Student: The target is an antibiotic biosynthesis monooxygenase from the Terrabacteria group: MGFRRAPLNDLYTHGRWVVKEGAQEKLRAAWQEFAEWTSENVPGAIPGQARLLEDLDDPRVFYSFGPWESLEAIAAWRANPGFQERIGRIREVLDSVETHTLRTVVAR

The starting binder is a nanobody: EVQLVESGGGQVETGGSLRLSCQASGSFSIINVMAWFRQRPGKEREFVATISIRRGSTTYGSSVKGRFTISRDNAKSTVYLQMNSLKPEDTAVYYCYAYYKLRDSWGQGTQVTVSS

In silico complex, binder last:
Amino acid sequence: MGFRRAPLNDLYTHGRWVVKEGAQEKLRAAWQEFAEWTSENVPGAIPGQARLLEDLDDPRVFYSFGPWESLEAIAAWRANPGFQERIGRIREVLDSVETHTLRTVVAR
Amino acid sequence: EVQLVESGGGQVETGGSLRLSCQASGSFSIINVMAWFRQRPGKEREFVATISIRRGSTTYGSSVKGRFTISRDNAKSTVYLQMNSLKPEDTAVYYCYAYYKLRDSWGQGTQVTVSS
């Protein structure tokens, strides 16, 4: 076993987003602006690696993942006034949302 | 909406200790994390410490690690910040913060003043 992947980021934020009927494009657009703002304005966000994924089994469900350098960076991100401004707009198109802060426990 | 009330601020000499408290209203069980931030004179608000409510795991800002300890008492819906070995640069308004389901709540802040 000669090769090991370089360590990836240890920390991720994750969301499960359930949109109101017909609001899929609104979520995509608002989430993209939020991710771009995060990358440009929030220290410790890792650029280019955030994803919003659609659930192919349920057209109202989306999943997001974003890697982070530290828990401090995540806390500062969530506390940034720009976070609440953008999340407020996203909430308007949601029926529900669930979020997690995750640590990698297996990587290959 | 979760409301947060801080207490325990005050004036202390360099090298002294203070313990801040932050009591959350409503359901502590919906809160993902609680944290302390501070705003020093003339500076932007900065991260101090955070604690996961369910796991109890903690993280600290580099300027306070080893001197400050965040903890929780879930039965009282309260988090604490034990501040030891205080320095004049720790003088700030300290704000309690809660994050729950993409929402946040902030306390009104409590002043900590560390004299030379």
């Amino acid at each position: 076993m000669g090769f090991r992947r370089a360590p990836l980021n240890d920390l991720y934020t994750h969301g499960r987003w359930v949109v109101k009927e017909g609001a899929q494009e609104k979520l995509r657009a608002a989430w993209q602006e939020f991710a771009e703002w995060t990358s440009e304005n929030v220290p410790g966000a890792i650029p280019g690696q955030a994803r919003l994924l659609e659930d192919l089994d349920d057209p109202r469900v989306f999943y997001s993942f974003g890697p982070w350098e530290s828990l401090e960076a995540i806390a500062a991100w969530r506390a940034n006034p720009g976070f609440q401004e953008r999340i407020g707009r996203i909430r308007e198109v949601l029926d529900s949302v669930e979020t997690h802060t995750l640590r990698t426990v297996v990587a290959r | 909406e979760v409301q947060l009330v801080e207490s325990g601020g005050g004036q202390v000499e360099t090298g002294g200790s203070l313990r801040l408290s932050c009591q959350a209203s409503g359901s502590f069980s919906i809160i993902n994390v609680m944290a302390w931030f501070r705003q020093r004179p003339g500076k932007e608000r900065e991260f101090v410490a955070t604690i996961s409510i369910r796991r109890g795991s903690t993280t600290y800002g580099s300027s306070v690690k080893g001197r400050f300890t965040i903890s929780r008492d879930n039965a009282k819906s309260t988090v604490y910040l034990q501040m030891n070995s205080l320095k004049p640069e720790d003088t700030a308004v300290y704000y309690c913060y809660a994050y729950y389901k993409l929402r946040d709540s902030w306390g009104q802040g409590t002043q900590v003043t560390v004299s030379s």

Where do they meet?

Tutor: Mostly on the target's helices, from Leu71 to Arg91, and on its strand residues Trp17, Val97 and Thr99. The binder's CDR3 loop supplies most contacts, CDR2 reaches target Leu71, and framework residues Phe37, Phe47 and Trp106 cover the target around Ala75 and Ala79. Numbering runs sequentially along each chain, without an antibody scheme. All structures and binding changes here are computed predictions, not measurements.

Student: What does the first step, L102V, do?

Tutor: Leu102 in CDR3 rests against target Trp17, Phe83, Ile87, Val97 and Thr99, and its backbone hydrogen-bonds to Gln84. The swap brings a large predicted loss. The variant cannot be placed reliably on the target. Valine branches right beside the backbone, which may fit this hydrophobic pocket poorly.

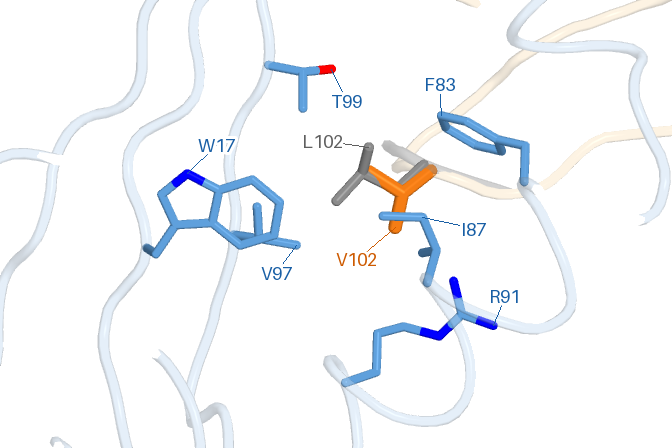
L102V, with the old side chain gray, the new one orange, and target Trp17, Phe83, Ile87, Arg91, Val97 and Thr99 blue. Only one of the repeated predictions is pictured each time, with dashes for its possible hydrogen bonds; the description keeps to bonds found in a majority of the models.

Student: And K101G?

Tutor: Lys101, also in CDR3, hydrogen-bonds through its backbone to target Arg91. Predicted affinity is higher with glycine, and this becomes the baseline, the design that further swaps build on. Gly101 makes no lasting contact here. Removing a positive charge near Arg91 may help, or glycine may let the loop bend more comfortably.

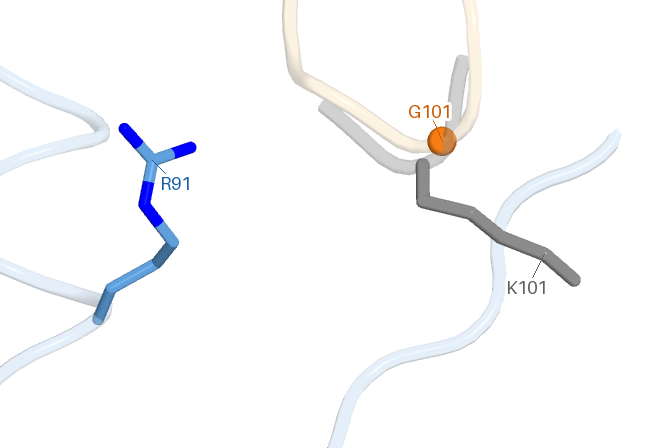
K101G beside target Arg91.

Student: What about Y97R with R103T?

Tutor: In CDR3, Tyr97 hydrogen-bonds to the backbone of target Arg78 and touches Ala79, while binder Arg103 lies against target Arg91, positive beside positive. The pair ranks far lower, and no dependable binding arrangement emerges. An arginine near target Arg78 might be repelled, but neither swap can be blamed alone.

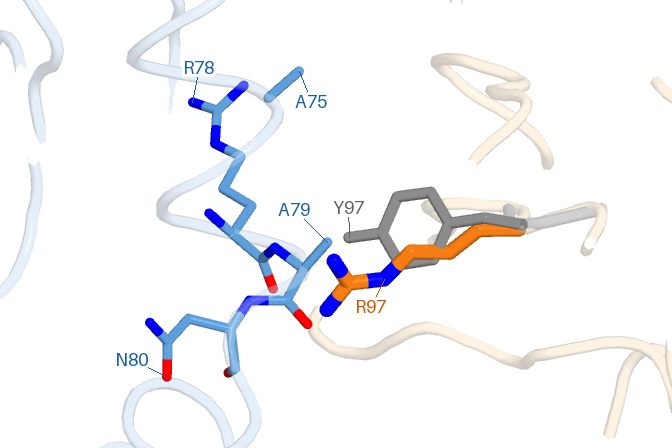
Y97R laid onto the earlier design's pose, with target Ala75, Arg78, Ala79 and Asn80.

Student: How does S57L fare?

Tutor: Ser57 in CDR2 has no consistent contact with the target. Leucine gives a predicted gain and joins K101G in the baseline. It meets target Leu71, and burying these two hydrophobic side chains together plausibly explains the gain. Binder Arg55 also now sits near the target's own Arg103.

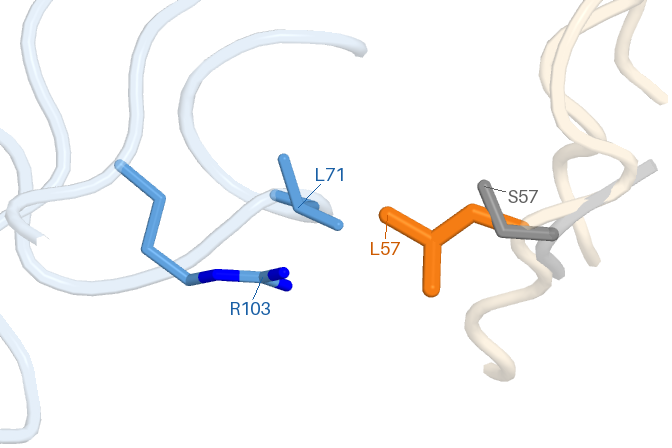
S57L with target Leu71 and Arg103.

Student: What happens with L57R and L102I together?

Tutor: Binder Leu57 touches target Leu71, and binder Leu102 occupies its pocket, with backbone bonds to target Gln84 and Arg91. Predicted affinity is lower, so both leucines stay. Arg57 still reaches Leu71, while binder Arg55 leaves target Arg103. Ile102 keeps part of the pocket but loses Trp17, Phe83 and the bond to Arg91. Isoleucine branches early, like valine, so shape may matter, though Arg57 could contribute.

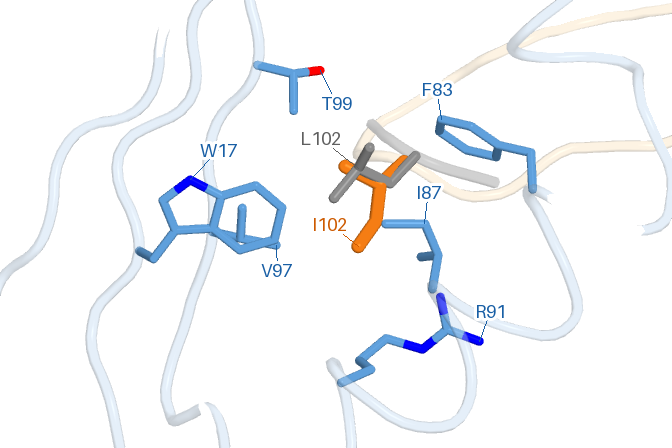
L102I among target Trp17, Phe83, Ile87, Arg91, Val97 and Thr99.

Student: And T59F with Y99W?

Tutor: Thr59 in CDR2 touches target Leu71. Tyr99 in CDR3 lies against target Arg78 and Phe83 and hydrogen-bonds to target Thr99. This step is a large predicted loss. Phe59 still meets Leu71, but binder Leu57 no longer does, and Trp99 retains only Arg78. Either bulkier side chain might be crowding its surroundings.

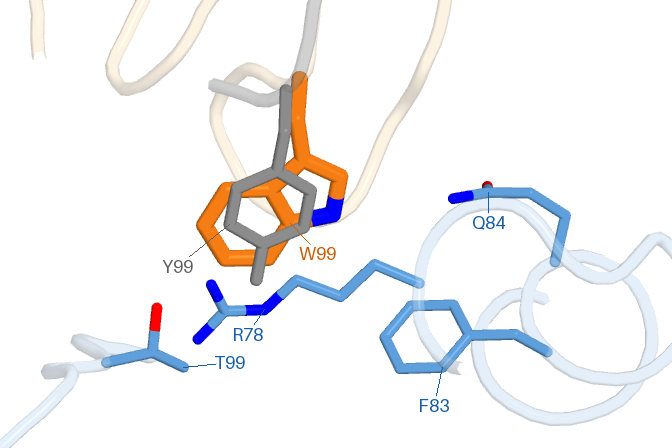
Y99W with target Arg78, Phe83, Gln84 and Thr99.

Student: What about L57Y with Y99F?

Tutor: These replace the leucine on target Leu71 and remove the hydroxyl from the tyrosine bonded to target Thr99. Predicted affinity is essentially unchanged, and the baseline stays. Tyr57 only grazes target Arg103, while Phe99 keeps target Arg78 and Phe83 without the hydrogen bond. The ring may matter more than the hydroxyl, unless the two swaps offset each other.

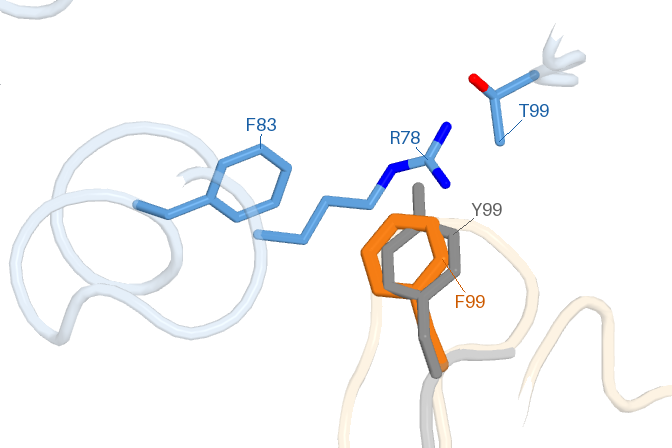
Y99F with target Arg78, Phe83 and Thr99.

Student: What does Y99R do?

Tutor: It removes the binder's ring from target Arg78 and Phe83, along with the hydroxyl directed at Thr99. The variant ranks far lower. It has no trustworthy placement, but a flexible, positive side chain probably suits neither the positive Arg78 nor the nonpolar Phe83.

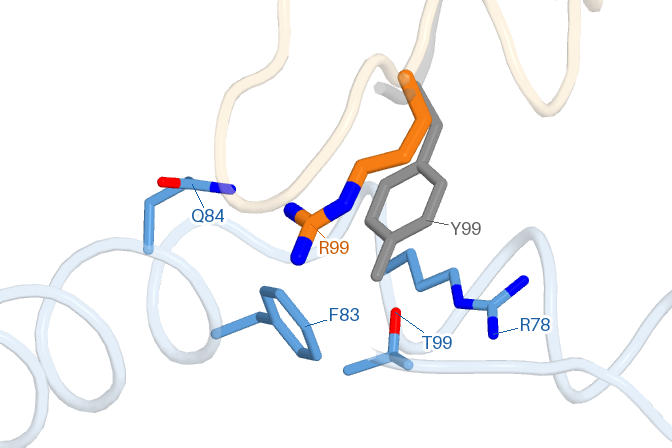
Y99R laid onto the earlier design's pose, with target Arg78, Phe83, Gln84 and Thr99.

Student: And L57P?

Tutor: Binder Leu57 leans on target Leu71. With proline, predicted affinity is much lower. Pro57 holds no stable contact, and binder Arg55 moves away from target Arg103. Beyond losing the leucine contact, proline restricts the backbone and may distort CDR2.

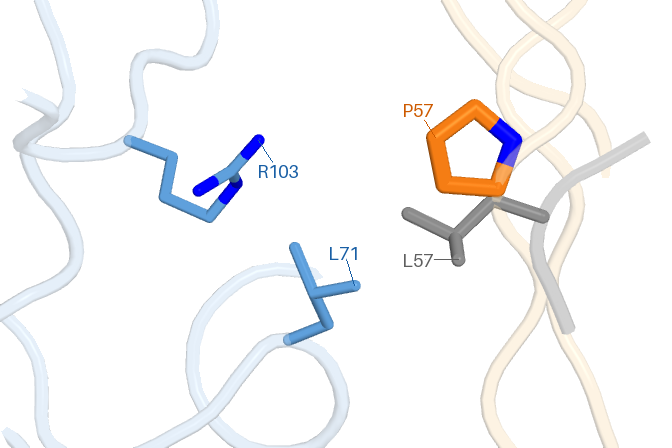
L57P with target Leu71 and Arg103.

Student: How does R103N fare?

Tutor: Binder Arg103 sits close to the similarly charged target Arg91. The variant ranks about level with the baseline and is not carried forward. Asn103 hydrogen-bonds to Arg91, which looks like better chemistry. Perhaps water already softens the repulsion and competes with the new bond.

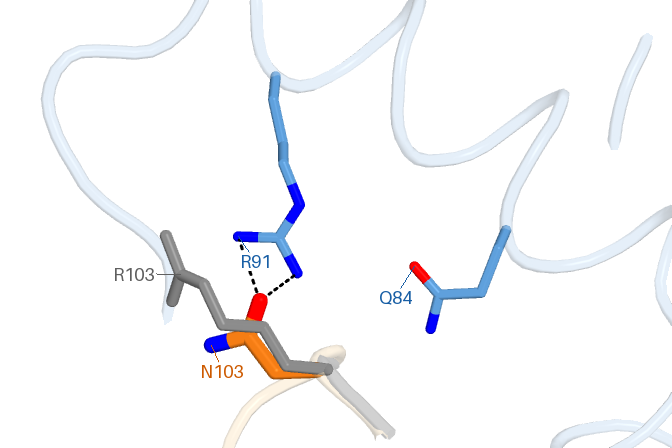
R103N with target Gln84 and Arg91.

Student: What about Y99E?

Tutor: This again replaces the binder tyrosine that meets target Arg78, Phe83 and Thr99. The predicted loss is large, and the complex has no reliable geometry. A negative charge might seem a good partner for Arg78, but both charges fare badly here, suggesting that this spot prefers a neutral ring.

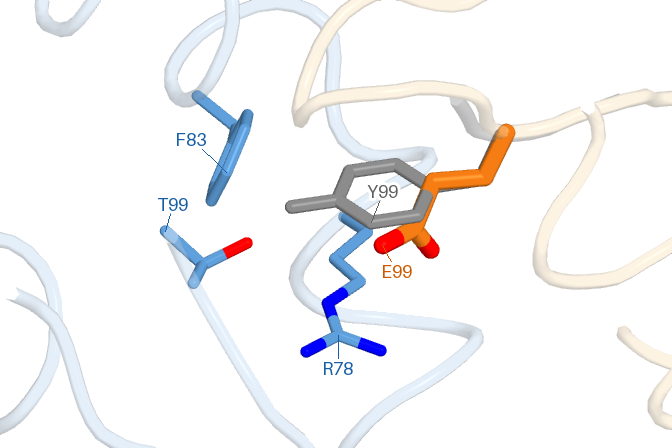
Y99E laid onto the earlier design's pose, with target Arg78, Phe83 and Thr99.

Student: And L102H with R103T?

Tutor: Binder Leu102 sits in the pocket around target Trp17 and Ile87, and binder Arg103 is near target Arg91. Together the swaps rank far lower, leaving no contacts that can be trusted. Polar histidine may be unwelcome in a hydrophobic pocket. However, R103T has now appeared in two large predicted losses and never alone, so it may share the responsibility.

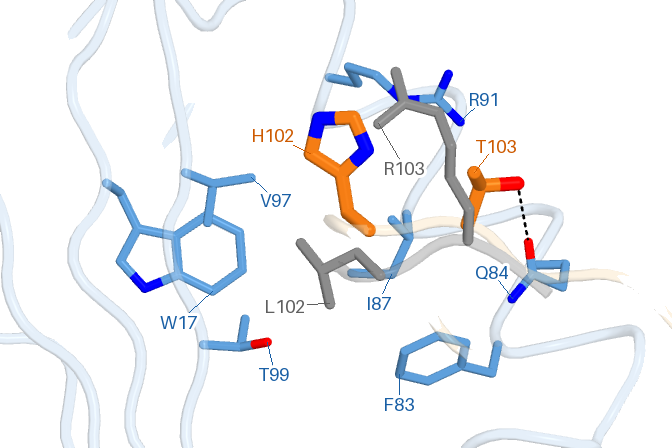
L102H and R103T with target Trp17, Phe83, Gln84, Ile87, Arg91, Val97 and Thr99.

Student: What does R55F do?

Tutor: Arg55 in CDR2 lies near target Arg103, another pairing of positive charges. The result is a predicted loss. Phe55 finds no regular partner, though framework Phe37 picks up target Ala76. The contacts don't explain this outcome.

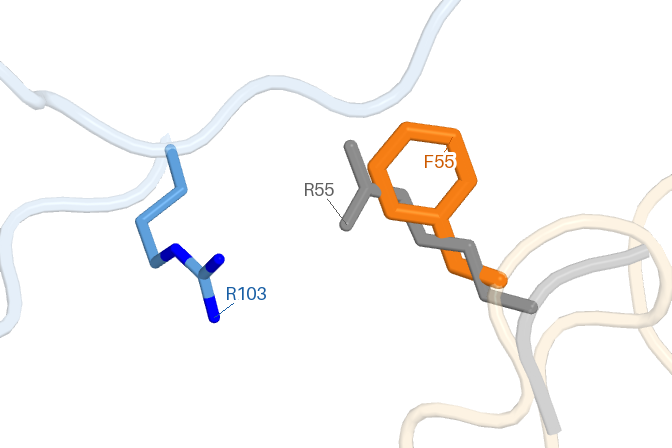
R55F beside target Arg103.

Student: And R55K?

Tutor: This keeps the positive charge of the binder arginine near target Arg103. It too ranks lower, so Arg55 stays. Lys55 makes no persistent contact. Charge alone is apparently insufficient, and arginine may support the loop in a way the contacts don't reveal.

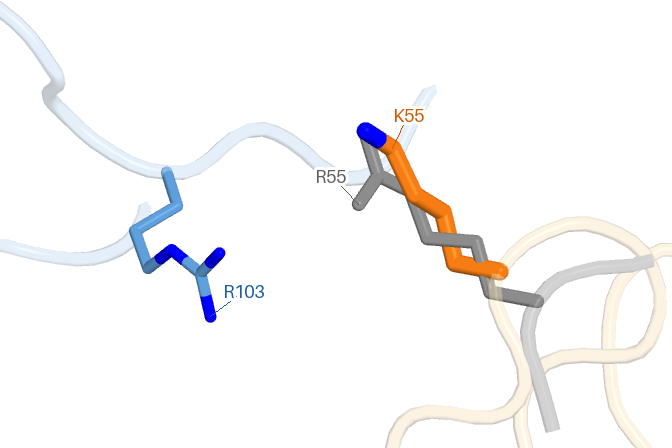
R55K beside target Arg103.

Student: What happens with Y97F and D104T?

Tutor: Binder Tyr97 lies on target Arg78 and Ala79 and bonds to the Arg78 backbone, while Asp104 in CDR3 touches target Gln84. Predicted affinity is higher, and both swaps enter the baseline. Phe97 keeps the packing without the bond. Thr104 touches target Phe83 and hydrogen-bonds to Gln84.

Elsewhere, binder Phe37 gains target Ala75 and Ala76, and binder Gly101 gains a backbone bond to target Arg91. Binder Leu102 gives up Phe83 and its backbone bonds to Gln84 and Arg91. Threonine's methyl and hydroxyl may suit this partly nonpolar, partly polar patch, but the credit belongs to the pair.

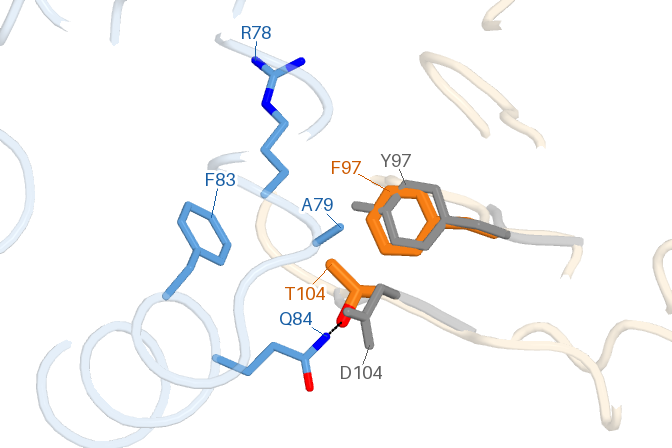
Y97F and D104T with target Arg78, Ala79, Phe83 and Gln84.

Student: And L102A with R103F?

Tutor: Binder Leu102 now touches target Trp17, Ile87, Val97 and Thr99, and binder Arg103 rests on target Arg91. Predicted affinity is about the same, so the baseline holds. Ala102 loses the pocket contacts and bonds through its backbone to Arg91, as Gly101 ceases to. Phe103 lies against Arg91, where a ring in place of a like charge might compensate. Alternatively, filling the pocket may matter less in this baseline.

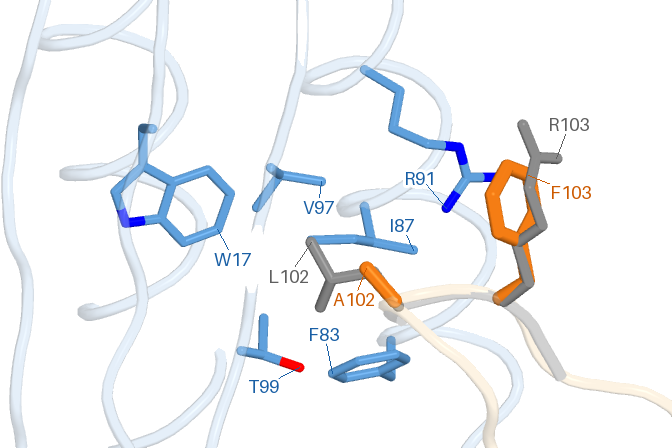
L102A and R103F with target Trp17, Phe83, Ile87, Arg91, Val97 and Thr99.

Student: Which design is best overall?

Tutor: The one carrying S57L, Y97F, K101G and D104T. It ranks far higher than the start, and its interface is predicted with confidence: EVQLVESGGGQVETGGSLRLSCQASGSFSIINVMAWFRQRPGKEREFVATISIRRGLTTYGSSVKGRFTISRDNAKSTVYLQMNSLKPEDTAVYYCFAYYGLRTSWGQGTQVTVSS

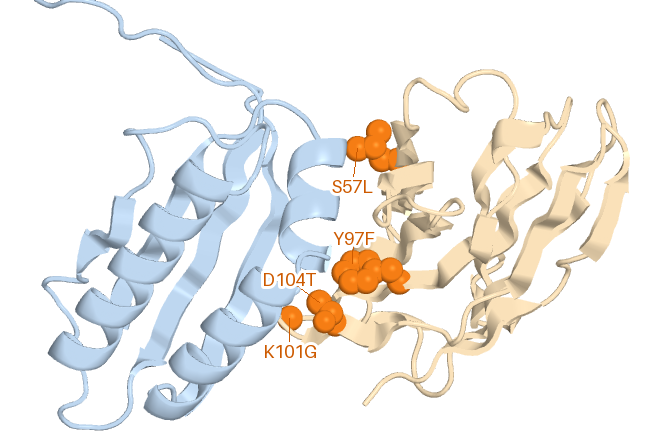
The whole final complex, with the target pale blue, the binder pale orange and the side chains that differ from the start as orange spheres.

Student: So what does this target want from a binder?

Tutor: The predictions favor aromatic side chains across the target's helical face: binder Phe37, Phe47, Phe97 and Trp106 around Ala75 and Ala79, and Tyr99 against Arg78 and Phe83. Phenylalanine may also serve at binder position 99. They favor leucine at 57 to meet target Leu71, arginine at 55, glycine at 101, and Phe97 together with Thr104, which reaches target Phe83 and Gln84. Leucine at 102 suits the pocket by target Trp17, although alanine is tolerated alongside Phe103.

In the binder, they disfavor either charge at 99, proline at 57, valine at 102, and lysine or phenylalanine at 55. Isoleucine or histidine at 102, tryptophan at 99 and arginine at 97 also look risky, though each ranks lower in company with another swap. Removing a like charge from the interface does not reliably bring a predicted gain.